The target was [ribosomal protein bS18]-alanine N-acetyltransferase from a Deltaproteobacteria bacterium.

Target sequence: MSEEDIDEVIRIERLSFPNPWRREFFERELKNPISYAFVEKIEERGRLRLAAYIVFWIVTDEAHILNIAVDPELRRQGLARRLLTMALAFMEDRGVEVVHLEVRRSNRAAINLYKRFGFEEVYIRENYYGNEDAIVMRLVFRYKSRVIP

Starting binder sequence: DKLNKKLQAKLFVIILYLIFIISLSRFNLSESVKSIIRKAKEKFRELVSDYTHNGRNPEKLEESLERFYEEAKELFEEAIKALEEEEKEEEEER

The predicted pose of the binder on its target:
Amino acid sequence: MSEEDIDEVIRIERLSFPNPWRREFFERELKNPISYAFVEKIEERGRLRLAAYIVFWIVTDEAHILNIAVDPELRRQGLARRLLTMALAFMEDRGVEVVHLEVRRSNRAAINLYKRFGFEEVYIRENYYGNEDAIVMRLVFRYKSRVIP
Amino acid sequence: DKLNKKLQAKLFVIILYLIFIISLSRFNLSESVKSIIRKAKEKFRELVSDYTHNGRNPEKLEESLERFYEEAKELFEEAIKALEEEEKEEEEER
Repeated sequence: MSEEDIDEVIRIERLSFPNPWRREFFERELKNPISYAFVEKIEERGRLRLAAYIVFWIVTDEAHILNIAVDPELRRQGLARRLLTMALAFMEDRGVEVVHLEVRRSNRAAINLYKRFGFEEVYIRENYYGNEDAIVMRLVFRYKSRVIP
Repeated sequence: DKLNKKLQAKLFVIILYLIFIISLSRFNLSESVKSIIRKAKEKFRELVSDYTHNGRNPEKLEESLERFYEEAKELFEEAIKALEEEEKEEEEER
């Protein structure tokens, strides 16, 4: 993700969430040394179109996925799976041992996707979204190497 | 824009405190230091969760980051004190 991507990221963000991140949040993430932001673009009639993005933090051996979204018009094409695959591989290469995220309790599709990657439900944050509980999910990588960045 | 830069700088300081504490896990240290490292990891998870959700309002974000700053600073000071205690114990054994 670069500054040129932010307009398209905001478009998807506003379509995806009832309380979307504002532009300044994405601008801060680009300058935050522990924040990583990946995008996926697709070719559509000779133009590149931003289709999905993920934002995550890494602090030594722990990571947290802050935000992931797919353009609603482009869902069910495996974009979230590919993006999550790349992000988790990057975290693993950086020596991350544990990954956390929050997901709406009602979002069965996202929960099932995360479970396929090996995330497990660990506890509930009551009313985290204001009108709904969040499930906190955790992935534990199993490998020998421990690298501190 | 000036407020956004101030919030970014404060967030960075909090992150530095937590990174230094958590990075101590590279060393074979006492259980008291390991306990402080576990607290720092928990604080990191709380920070990320709060920032992701409650940080959309600049006033709420500033208030939240001030609280996290004080808590992270406290943990850092505890870690330094615990390391100093380990150094004294090693000297007494020699």

All structures and outcomes here are model predictions, and none has been tested by experiment.

## Mutant 1

Carrying L11->H + N57->D, the binder was predicted to bind the target less readily, and both edits were dropped. L11, in the binder's first helix, had rested against target W57, whereas histidine only grazed target N32. Binder loop position 57 made no lasting contact in either form, so the lost hydrophobic packing was the likelier cause.

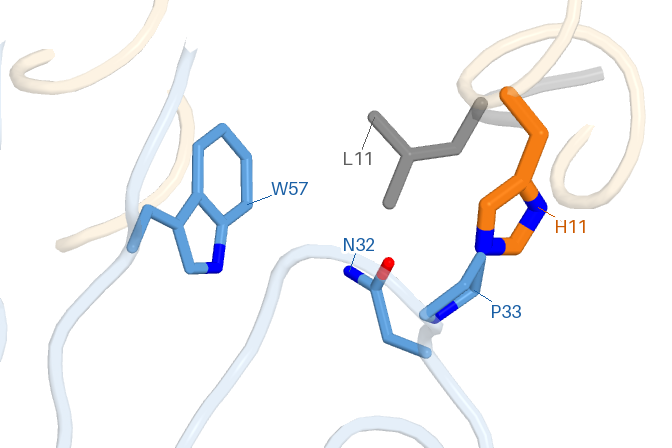
L11->H near target N32, P33 and W57, with the old side chain gray, the new one orange and target residues blue. Throughout, dashed lines are the polar contacts of just the one model drawn; the text counts only contacts that most of the models share.

## Mutant 2

After I22->Q + L47->F, the predicted affinity was higher, and this became the best design so far. In the first helix, glutamine replaced packing against target loop residue T60 with a hydrogen bond. In the second, phenylalanine lay against target W57 as leucine had, but offered a broader, aromatic surface. Either edit could have supplied the gain.

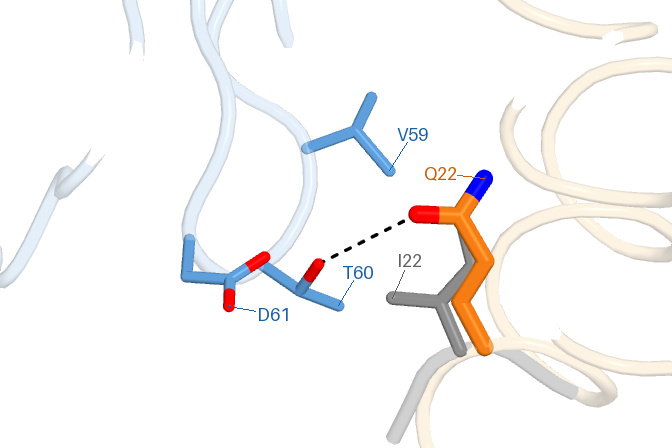
I22->Q beside target V59, T60 and D61.

## Mutant 3

The V48->L + H53->V variant was predicted to bind worse and was set aside. V48, in the binder's second helix, had fitted against target W57, H64 and L66; the longer leucine lost L66. Valine at 53 still touched target Y128 and Y129 but could not reproduce histidine's hydrogen bond to the Y128 backbone. The bond from binder Q22 to target T60 also disappeared.

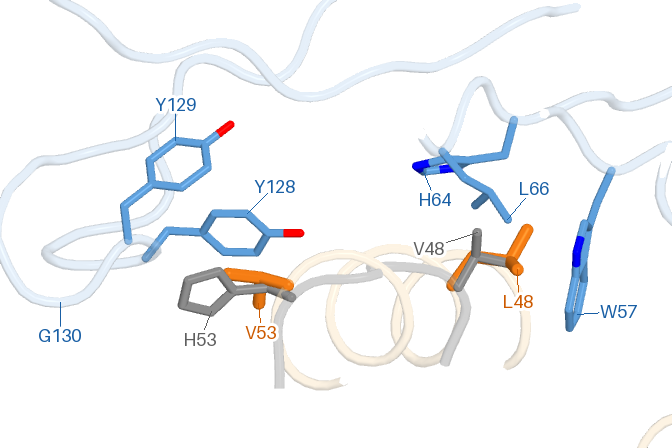
V48->L + H53->V among target W57, H64, L66, Y128 and Y129.

## Mutant 4

With F12->H + K41->D, predicted binding was far weaker, and no reliable complex emerged. Binder F12 had lain against target P33, while K41, in the second helix, had formed a salt bridge with target D61 and touched E62. Aspartate would bring negative charge to that acidic pair, a plausible cause, though the edits were not separated. Neither was kept.

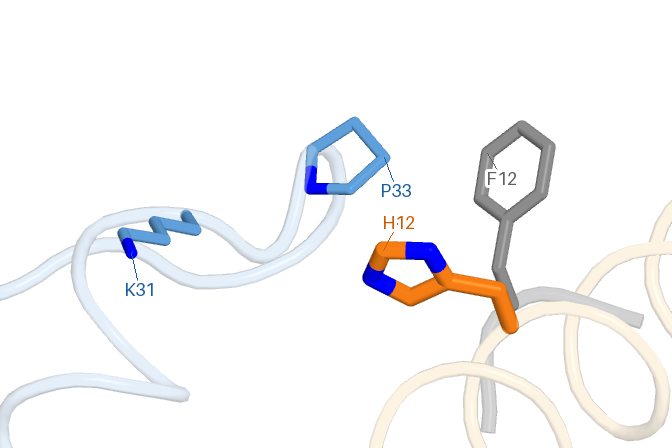
F12->H near target K31 and P33.

## Mutant 5

After K41->N + S49->F + P58->W, the expected affinity fell sharply, and the mutant was discarded without a credible binding mode. Asparagine lacked the charge to pair with target D61. Phenylalanine removed the small hydroxyl through which binder S49 had hydrogen-bonded to target E102 and R125. P58, in the binder's third helix, had only brushed target R22.

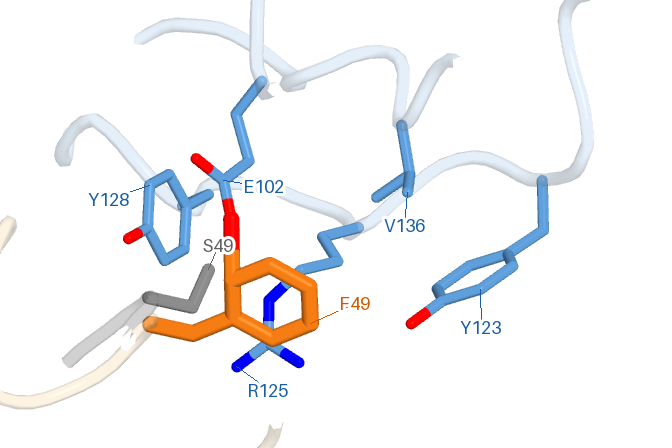
S49->F near target E102, Y123, R125 and Y128.

## Mutant 6

The K41->E + T52->W variant was modelled as binding far worse, could not be placed with confidence, and was rejected. Glutamate again put negative charge opposite target D61 and E62. Binder T52 had nestled against target W21 and L66, where tryptophan may have been too bulky.

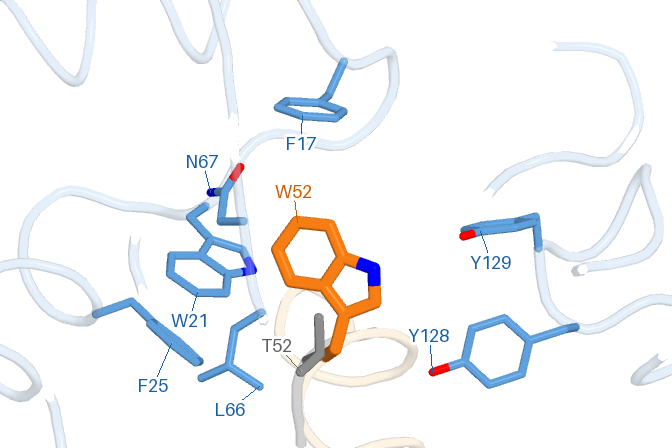
T52->W among target W21, F25, L66 and Y128.

## Mutant 7

Given L11->V + R56->L, the binder was expected to bind less readily, so neither edit stayed. Valine lost the faint contact of binder L11 with target W57. In the binder's loop, leucine packed against target N19, P20 and W21 and bonded through its backbone to target R22, but lacked arginine's hydrogen bond to the N19 backbone. That site may favor a polar side chain.

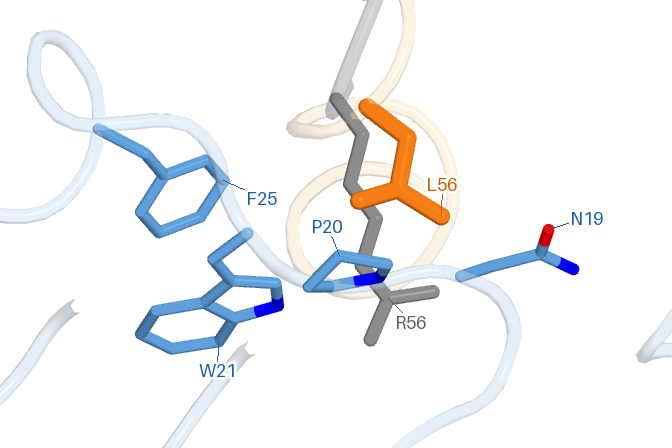
R56->L beside target N19, P20 and W21.

## Mutant 8

After I19->Y + R56->N, the computed affinity was higher, making this the best design so far. Binder I19 had touched target V59; tyrosine reached T60 and hydrogen-bonded to its backbone. Asparagine at 56 bonded to the backbone of target P20 and R22 while packing against W21 and R22. Both edits thus engaged the main chain of target loops, which probably contributed.

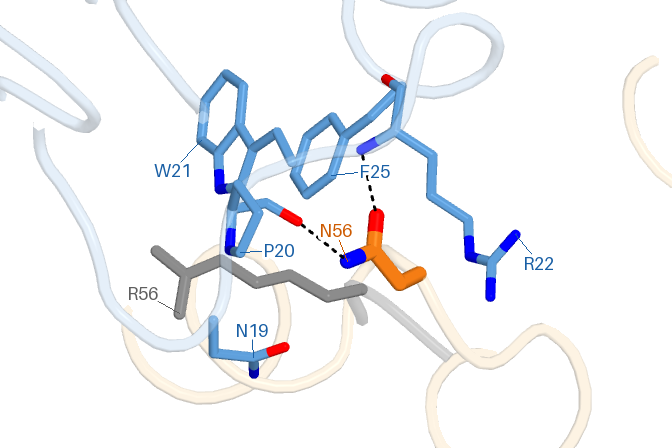
R56->N beside target P20, W21 and R22.

## Mutant 9

The L18->W + G55->Y variant was predicted to bind far worse and was abandoned. Tryptophan extended binder position 18 from target V59 to T60. Tyrosine at 55 traded glycine's backbone bond to target R28 for contacts with target N19, P20, W21 and F25. Meanwhile, binder Y19 lost its bond to target T60, and binder Y51 its packing against target R28 and E29. The added bulk apparently disturbed established contacts.

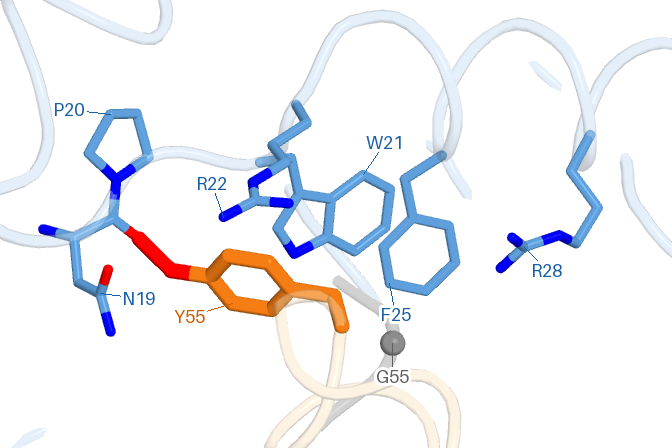
G55->Y among target N19, P20, W21, F25 and R28.

## Mutant 10

With F44->Y + E46->D + V48->R, all in its second helix, the binder was predicted to bind less readily, and the edits were dropped. Aspartate gained a salt bridge to target R125, and arginine one to target E62. However, tyrosine lost packing against target H64, and arginine, like leucine before it, lost target L66. The new charge pairs seemingly could not make up for a poorer hydrophobic fit.

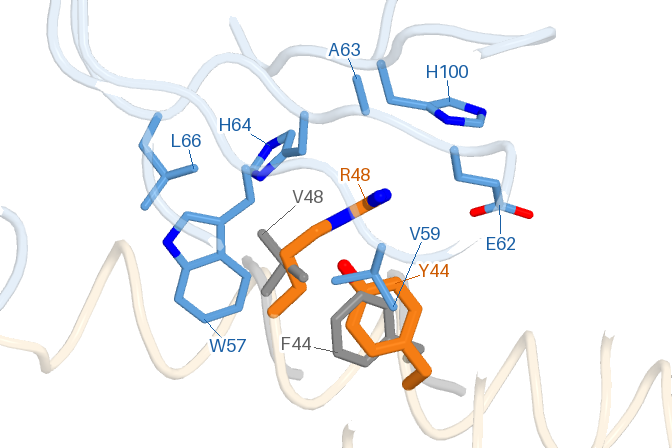
V48->R + F44->Y against target W57, V59, E62, H64 and L66.

## Mutant 11

After N4->D + T52->V, the modelled affinity rose, and this became the best design so far. Valine, similar in shape to threonine but nonpolar, kept the contact with target L66, although the backbone bond to target W21 was gone. Aspartate, early in the first helix, only skimmed target R28 and K31. Better hydrophobic matching or a weak charge attraction could each have helped.

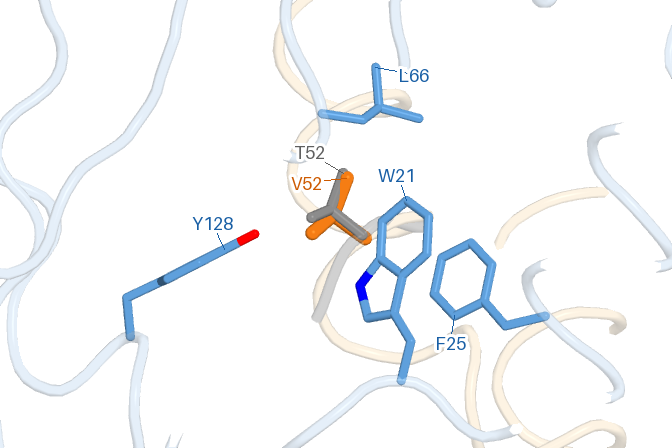
T52->V near target W21, F25 and L66.

## Mutant 12

The K41->I + F44->A variant was expected to bind far worse and was not retained. Isoleucine touched target T60 and E62 but gave up the salt bridge to D61. Alanine was too short to maintain phenylalanine's contacts with target W57, V59 and H64. Binder Y19 also lost its bond to target T60.

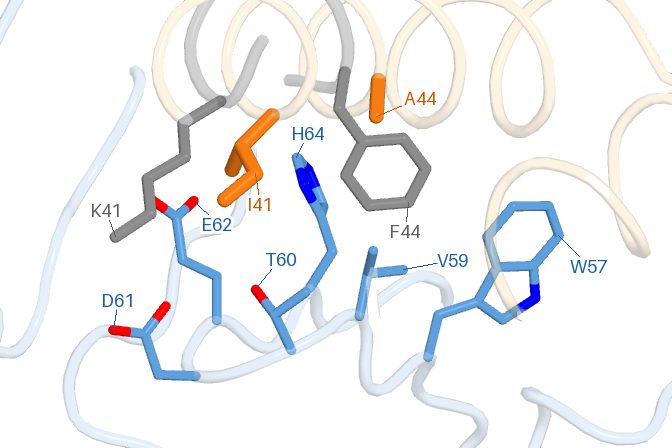
K41->I + F44->A opposite target W57, V59, D61, E62 and H64.

## Mutant 13

Bearing L18->H + S49->E, the binder was predicted to bind about as before, and the best design so far stood. Histidine exchanged packing against target V59 for a bond to the T60 backbone. Glutamate formed a salt bridge with target R125 and a hydrogen bond with Y123, but sat close to the like-charged target E102. Gains and penalties may have cancelled.

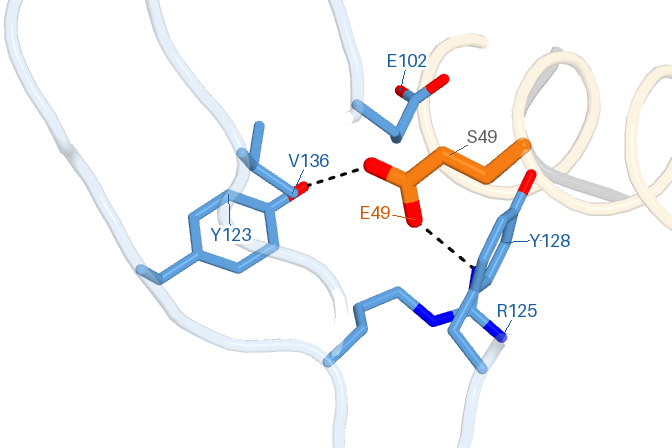
S49->E among target E102, Y123, R125 and Y128.

## Mutant 14

After D1->S + Q8->L + L83->F, the predicted affinity was higher, giving a new best design so far. Binder Q8 had scarcely reached target K31, whereas leucine packed against target R28, K31 and N32, probably along their aliphatic portions. Binder D4 now formed a salt bridge with target R28. Serine only grazed target K31 and position 83 had no stable target contact, so leucine was the likeliest contributor.

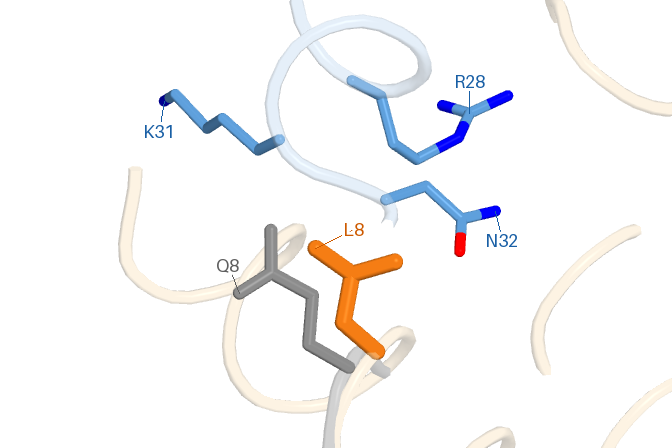
Q8->L against target R28, K31 and N32.

## Mutant 15

The I15->V + E46->D + H53->K variant was modelled as binding about as well and was not adopted. Valine still touched target I34 and V59, and aspartate preserved the salt bridge to target R125. Lysine packed against target Y128 without histidine's hydrogen bond, suggesting that this bond was dispensable here.

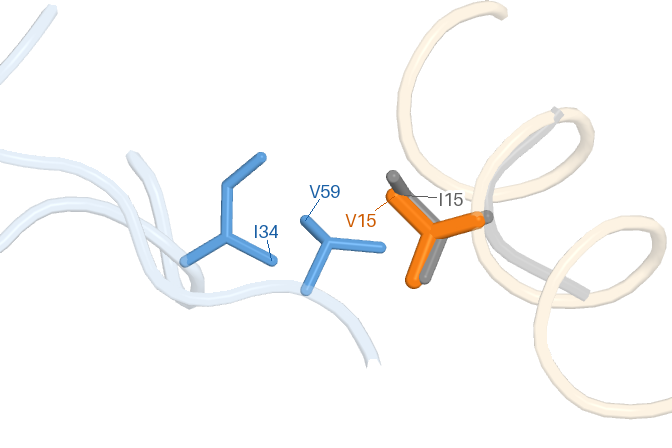
I15->V against target I34 and V59.

## The resulting design

Mutant 14 was the best overall, with a confidently modelled interface and far better predicted binding than the starting design. It carried D1->S + N4->D + Q8->L + I19->Y + I22->Q + L47->F + T52->V + R56->N + L83->F.

Final binder sequence: SKLDKKLLAKLFVIILYLYFIQSLSRFNLSESVKSIIRKAKEKFREFVSDYVHNGNNPEKLEESLERFYEEAKELFEEAIKAFEEEEKEEEEER

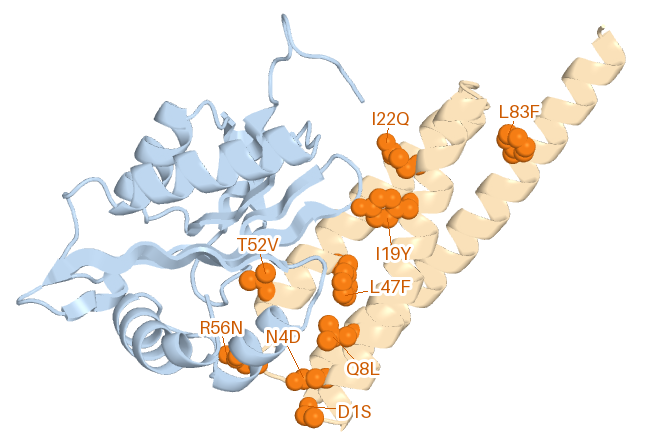
The final complex, with the target pale blue, the binder pale orange and side chains that differ from the start as orange spheres.

## What the predictions favored

Because edits came in groups, preferences at single positions remained inferences. The predictions favored a hydrophobic center over the target's strand residues W57, V59, H64 and L66: aromatic rings at binder positions 44, 47 and 51, compact valines at 48 and 52, and aliphatic support from 11, 15 and 18.

Around it, they favored matched charges, with binder K41 and R45 facing target D61 and E62, an acid at binder 46 facing target R125, and binder D4 beside L8 at target R28. Polar side chains suited the target's loops, with binder Y19 and Q22 at target T60, and binder N56 at the backbone of target P20 and R22. Binder S49 bridged target E102 and R125, although glutamate was tolerated there.

The changes to avoid were those found in the mutants with the weakest predicted binding: removal of the positive charge at binder 41, truncation of F44, and large aromatic rings at 18, 49, 52 or 55. Longer side chains at binder 48 also appeared unfavorable, even when they added a salt bridge.